# A nanobody against a DUF465 protein

An aspartate on one helix of the target sits surrounded by binder side chains, some positively charged and some aromatic. The target is a DUF465 domain-containing protein from Acidobacteriota, possibly just one domain of it, and the binder is a 123-residue nanobody. Every structure and outcome here is computed, with nothing measured in a lab.

Target sequence: MTSMQQLRDQMADQDPEYRRLLEEHHKRAQRLEEIARKGWLTTEEEQEEKRLKKEKLQLKDQMEARARSHGA

Starting binder: QVKLEESGGGSVQAGGSLRLSCAASGHTSGVYLAGWFRQVPGKEREGVARISKSDGSTWYADSVRDRFTISQDNAKNTVYLQMNSLKLEDTAIYYCTLRLRLSYDSDITYFVWGQGTQVTVSS

Backbone model:
Amino acid sequence: MTSMQQLRDQMADQDPEYRRLLEEHHKRAQRLEEIARKGWLTTEEEQEEKRLKKEKLQLKDQMEARARSHGA
Amino acid sequence: QVKLEESGGGSVQAGGSLRLSCAASGHTSGVYLAGWFRQVPGKEREGVARISKSDGSTWYADSVRDRFTISQDNAKNTVYLQMNSLKLEDTAIYYCTLRLRLSYDSDITYFVWGQGTQVTVSS
């Protein structure tokens, strides 16, 4: 049986769109890490933080949906 | 941060062999796969081979299966790609890669890419 992690690894091997989604997720994760290092945030940074967390989750959902559809 | 140094590329006649090496330096914690991609101009990068850092299991693209062999020397932080029975269609830039997981999301992988080494196969 192919595990979900095996499917994700296969997608990363073979699917350029899946790799693009990984890169987009990484960009959001890096920006969130920069924000977290500040210790306290402006109102604008709080809004950016909320948006990035939502976008990260959406990107992860897209990656999982794409892996499941190719692994069926 | 991790640095990748690739070597072993070059020109070879069809049917010949080359051995690529990739040495990793820096902080490699979180790395779970090492491998190779290749890119033909005008096309997307495609996976060639990868090897698990934990158990040595491998994967190969169908186009290279039984001709290419990936291996690793963990003491040297080096991964190798032995390329035998090379064909014209193997001509590409070959990129060494590492895949890392960050502790806050074990389902998400990040790539570290080398700068690439040219492999040219001629008739």

Numbering runs sequentially along each chain rather than by an antibody scheme, and that aspartate is target Asp13. Every swap is in the binder. Each mutant is made from, and compared with, the parent, meaning the best design so far.

## The arginines at target Asp13

The first mutant changes Arg99 to Lys in CDR3. The arginine forms a salt bridge with target Asp13 and a hydrogen bond to the backbone of target Asp9. In this model, the swap appears to leave the binder far worse at binding. No reliable complex emerges. Lysine keeps the charge, so the reach and hydrogen-bonding geometry of arginine's guanidinium group probably matter.

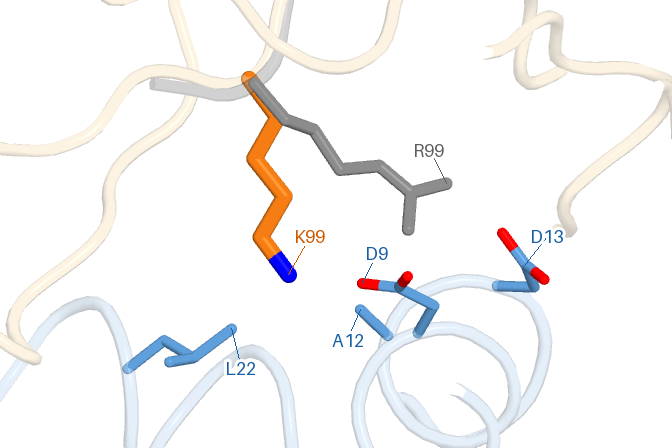
Arg99 to Lys, overlaid on the parent's pose, with the old side chain gray, the new one orange, and target Asp9, Ala12, Asp13 and Leu22 blue. Throughout, dashed lines are the polar contacts of just the one model drawn; the description keeps to bonds found in a majority of the models.

Next come Arg50 to Leu and Asp105 to Thr. Arg50, in CDR2, lies against target Asp13 and forms a salt bridge with it, while Asp105 only grazes target His25 and Lys60. The pair is predicted to hinder binding severely, and the binder's placement becomes uncertain. Losing the salt bridge is a plausible cause, but neither swap is tested alone.

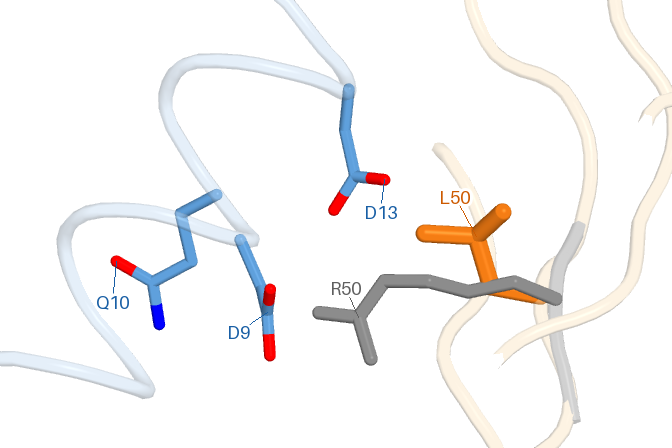
Arg50 to Leu, overlaid on the parent's pose near target Asp9, Gln10 and Asp13.

## CDR3 along the target helices

Tyr110 to Phe removes the hydroxyl from a ring resting on target His26. In predicted binding, this mutant roughly matches the parent and is not kept. Phenylalanine meets the same histidine, suggesting that the hydroxyl adds little.

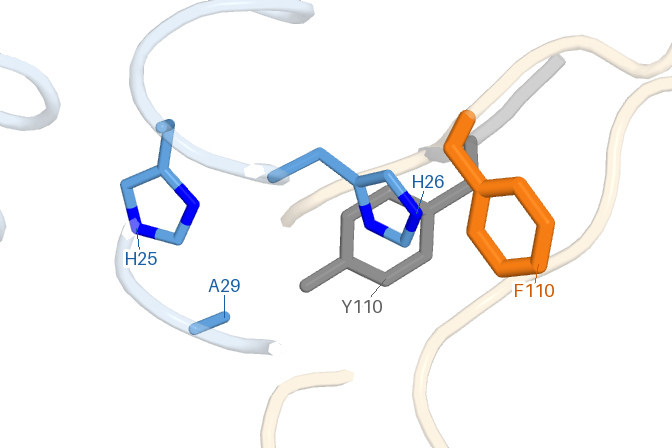
Tyr110 to Phe beside target His25, His26 and Ala29.

Phe111 to Tyr adds a hydroxyl to a ring lying among target Ala12, Arg19 and Leu22. The modelled binder comes out far worse at binding, with no dependable pose. This largely nonpolar spot may offer the hydroxyl neither room nor a hydrogen-bond partner.

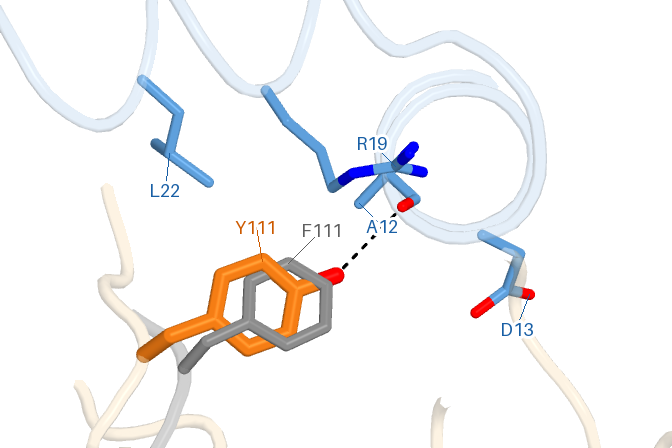
Phe111 to Tyr among target Ala12, Asp13, Arg19 and Leu22.

Another mutant combines Arg99 to Ser with Ile108 to Phe. Arg99 engages target Asp9 and Asp13, and Ile108 sits against target His25, Lys60 and Met63. Together the swaps are expected to hinder binding greatly. The complex is too uncertain to interpret, and the missing arginine, the bulkier ring or both could be responsible.

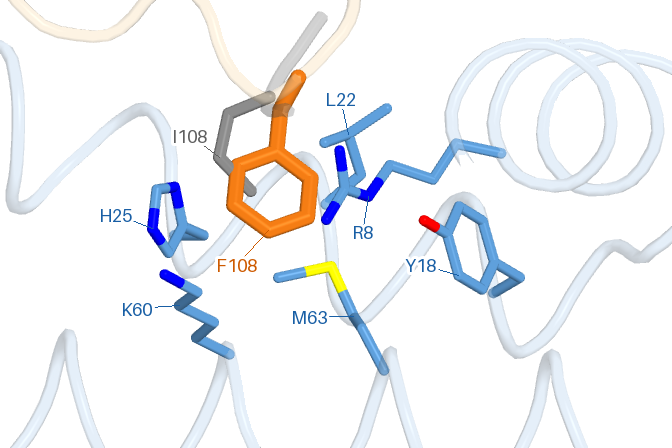
Ile108 to Phe near target Leu22, His25, Lys60 and Met63.

Ser103 to Pro comes paired with Ile108 to Val. Ser103 has no consistent contact with the target, whereas Ile108 touches target His25, Lys60 and Met63. This mutant outperforms the parent in the prediction, and both swaps carry forward. Valine keeps target His25 and Lys60 but loses Met63, and binder Tyr32 now meets target Gln5. Proline may stiffen the loop, or the smaller valine may seat more easily, but their contributions cannot be separated.

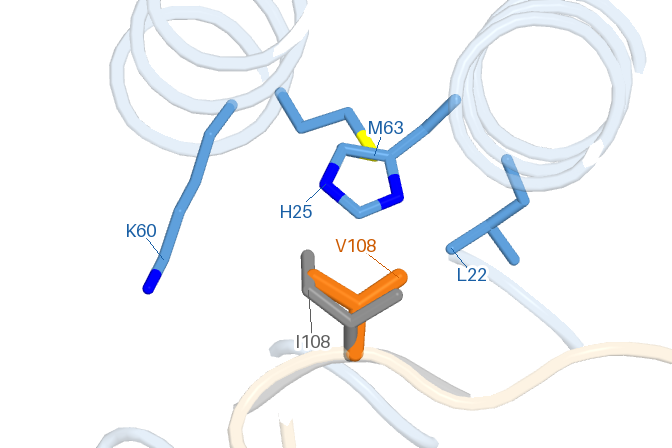
Ile108 to Val near target Leu22, His25, Lys60 and Met63.

Arg99 to Ser now appears alone, in a parent whose arginine still bonds to target Asp13 and the Asp9 backbone. In this model, it leaves the binder far worse at binding, without a convincing pose. Since lysine also fails here, the position seems to need arginine specifically.

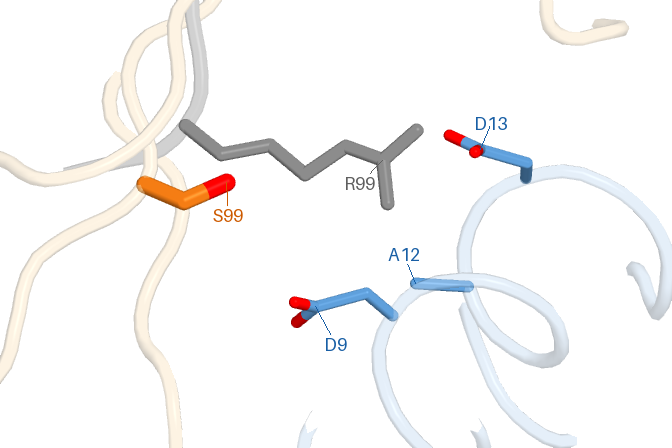
Arg99 to Ser beside target Asp9, Ala12 and Asp13.

Thr109 to Ile alters a residue that just brushes target Leu22. The swap is predicted to be about neutral for binding, so threonine stays. Isoleucine settles against that leucine and binder Arg101 gains a hydrogen bond to target Gln5, but binder Tyr32 loses its packing against target Gln5 and Asp9. The gains and losses may cancel.

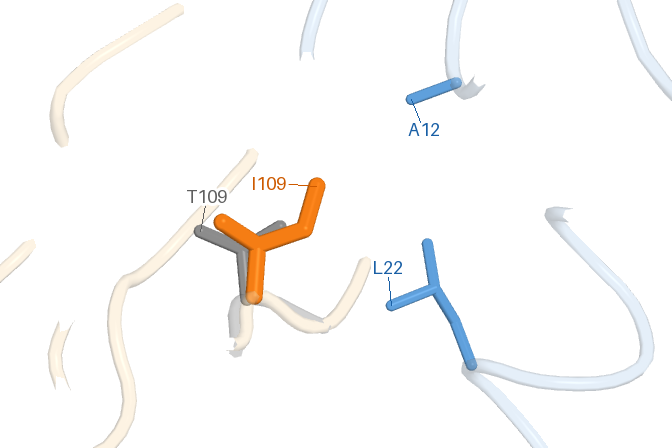
Thr109 to Ile beside target Ala12 and Leu22.

## The CDR2 and CDR1 side

Trp59 to His changes a CDR2 ring that covers target Asp13 and Gln14. In computed binding, the mutant falls far below the parent. Histidine scarcely reaches target Asp13, and binder Tyr32 loses its packing against target Gln5 and Asp9. Binder Arg99 trades its hydrogen bond to the Asp9 backbone for a salt bridge with that residue. The broad indole probably supports the whole arrangement in a way a small ring cannot.

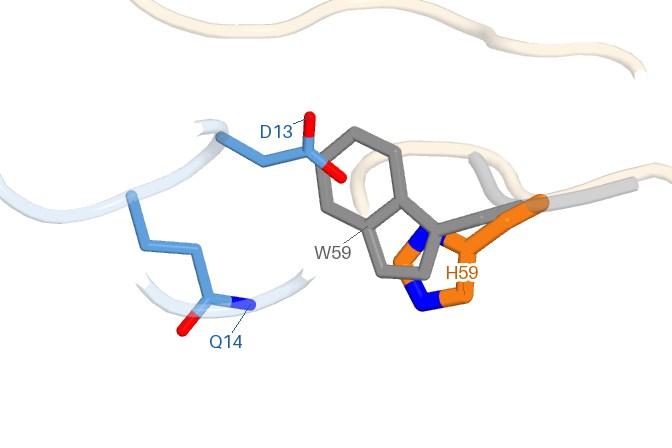
Trp59 to His beside target Asp13 and Gln14.

Gly30 to Asn adds a side chain at a CDR1 position with no lasting target contact. The modelled binder appears better at binding, and this mutant becomes the parent. Asn30 makes no regular contact either. Elsewhere, binder Leu102 gains target His26 and binder Val108 gains target His26 and Ala29, while binder Tyr32 loses its hold on target Gln5 and Asp9. A change in loop shape is possible, but the contacts do not directly explain the gain.

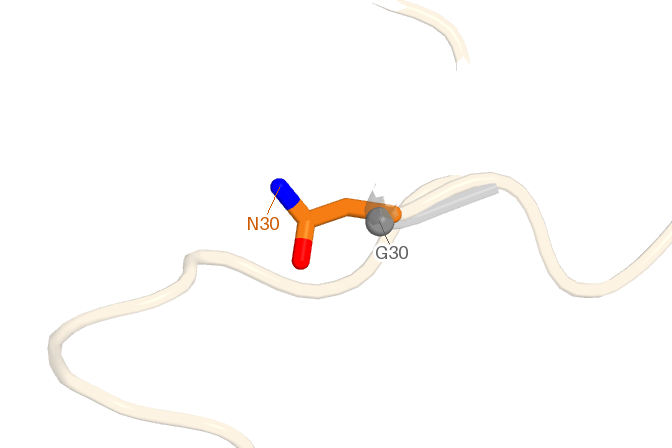
Gly30 to Asn, with no target residue close enough to be drawn.

## Aromatic and charged contacts across the site

Tyr104 to Lys and Tyr110 to Thr replace rings that lie against target Glu33 and His26, respectively. The pair is predicted to hinder binding severely, and no trustworthy pose remains. Lysine could in principle pair with the glutamate, but ring packing at one or both positions may be worth more.

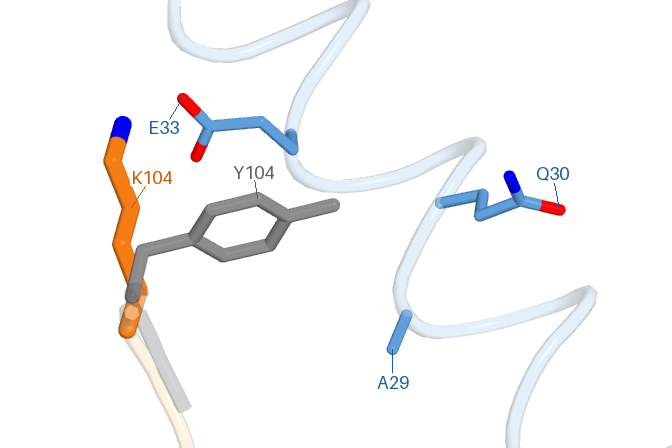
Tyr104 to Lys, overlaid on the parent's pose near target Ala29, Gln30 and Glu33.

Arg50 to Tyr is combined with Phe111 to Gln. The arginine pairs with target Asp13, and the phenylalanine contacts target Ala12, Arg19 and Leu22. The mutant greatly underperforms the parent in the prediction and cannot be placed with confidence. It gives up both a charge partner and a nonpolar ring, and either loss might suffice.

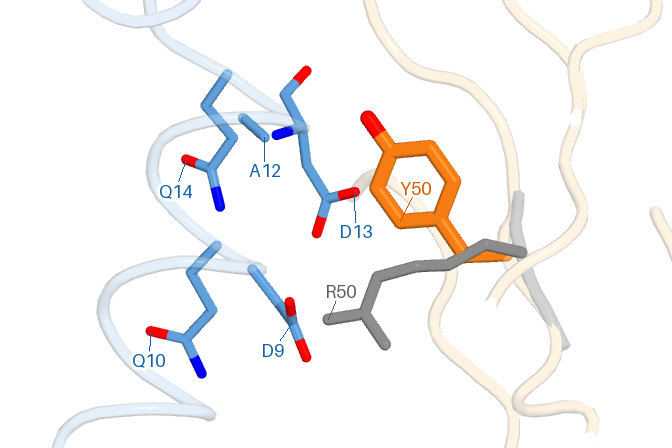
Arg50 to Tyr, overlaid on the parent's pose near target Asp9, Asp13 and Gln14.

The next mutant takes Val108 back to Ile and changes Phe111 to Tyr. Val108 touches target His25, His26 and Ala29, while Phe111 sits among target Ala12, Arg19 and Leu22. In this model, binding appears far worse, and the pose is unresolved. The tyrosine is the likelier cause, since it was very damaging alone in the starting design, which also had Ile108.

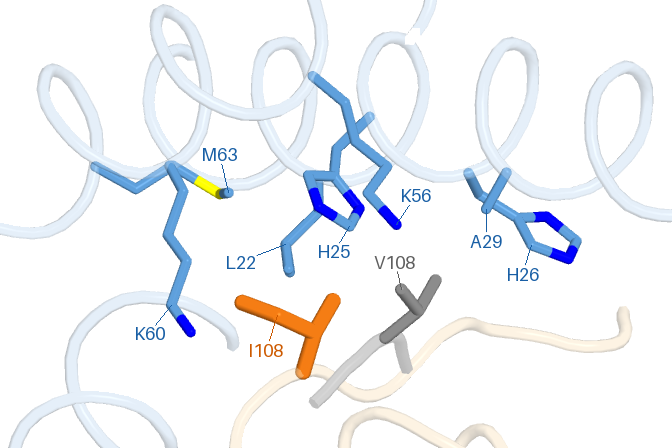
Val108 to Ile near target His25, His26, Ala29 and Lys60.

Leu33 to Tyr and Trp59 to Met alter a CDR1 contact with target Asp9 and the CDR2 contact with target Asp13 and Gln14. These swaps are expected to hinder binding greatly, and the model finds no clear docking. That fits the earlier hint that position 59 needs its indole, though crowding by the new tyrosine could also contribute.

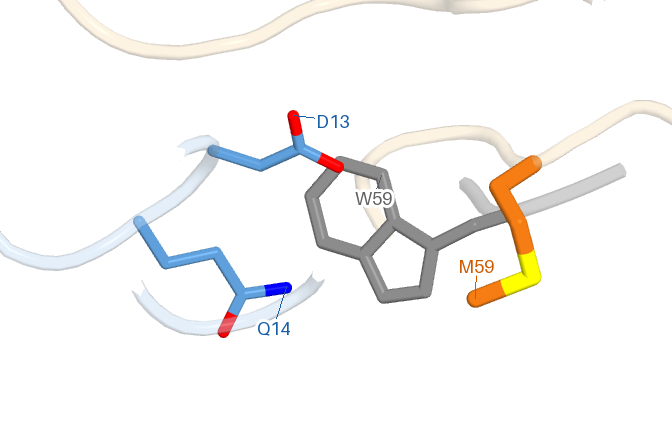
Trp59 to Met beside target Asp13 and Gln14.

Asp107 to Phe puts a ring in place of a carboxylate that forms a salt bridge with target Lys60. The mutant underperforms the parent in predicted binding. Phenylalanine lies against target Arg8 and Lys60, and binder Tyr32 regains its hydrogen bond to target Asp9. Among these positive side chains, packing apparently does not repay the lost charge pairing.

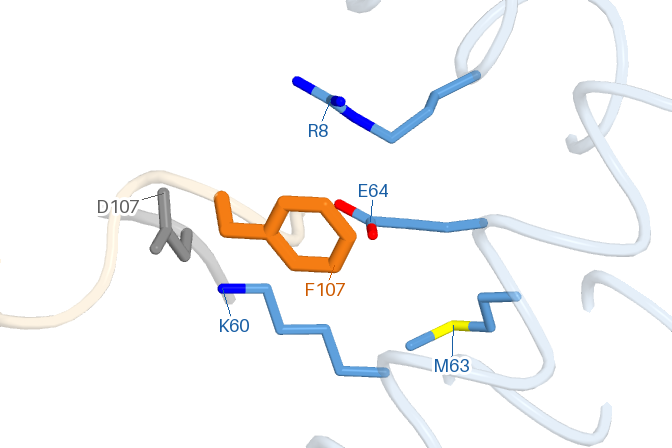
Asp107 to Phe near target Arg8, Lys60, Met63 and Glu64.

Tyr32 to Ala comes with Tyr104 to Arg. In this parent, Tyr32 only skims target Gln5 and Asp9, and Tyr104 rests on target Glu33. The modelled binder is left far worse at binding, with no credible complex to inspect. Both mutants that put a positive charge at position 104 fare badly, hinting that the ring matters, but each carries a second swap.

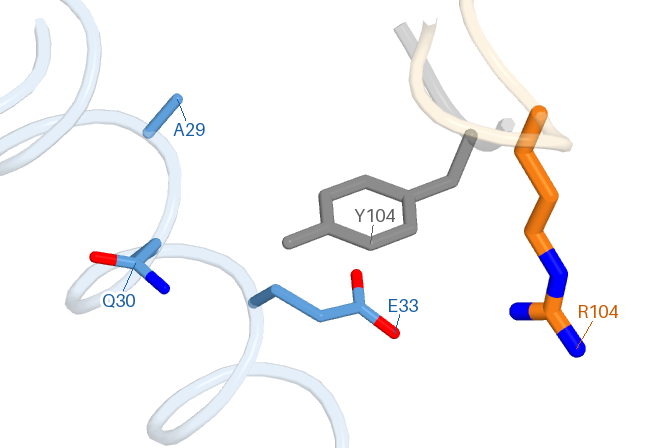
Tyr104 to Arg, overlaid on the parent's pose near target Ala29, Gln30 and Glu33.

## The whole interface

The best design carries Gly30 to Asn, Ser103 to Pro and Ile108 to Val. It is predicted to bind far better than the starting binder, and its interface is modelled with confidence.

Final binder: QVKLEESGGGSVQAGGSLRLSCAASGHTSNVYLAGWFRQVPGKEREGVARISKSDGSTWYADSVRDRFTISQDNAKNTVYLQMNSLKLEDTAIYYCTLRLRLPYDSDVTYFVWGQGTQVTVSS

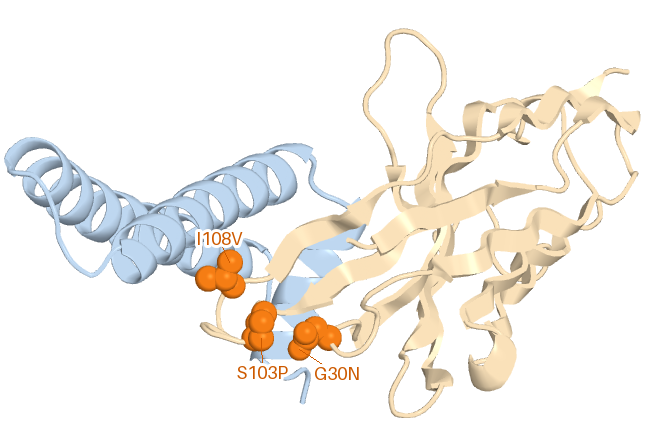
The final complex, with the target pale blue, the binder pale orange and the side chains that differ from the start shown as orange spheres.

The predictions favor a binder that surrounds target Asp13 with Arg99, Arg50 and the broad ring of Trp59, backed by framework contacts from Phe37 and the Gly47 backbone. They also favor an unadorned phenylalanine at binder position 111, against target Ala12, Arg19 and Leu22. Single swaps support Arg99, Trp59 and Phe111, while the case for Arg50 rests on its contacts and on paired swaps.

Along CDR3, the favored design sets Asp107 against target Lys60 and Asp105 against target Lys56. Tyrosine or phenylalanine serves at position 110, and Tyr104 is probably worth keeping. Valine at 108 is favored in company with Pro103, and Asn30 shows that a residue outside the contact surface can improve predicted binding.

The predictions argue against lysine or serine at 99, a smaller side chain at 59, a hydroxyl on the ring at 111, and exchanging the charge at 107 for aromatic bulk.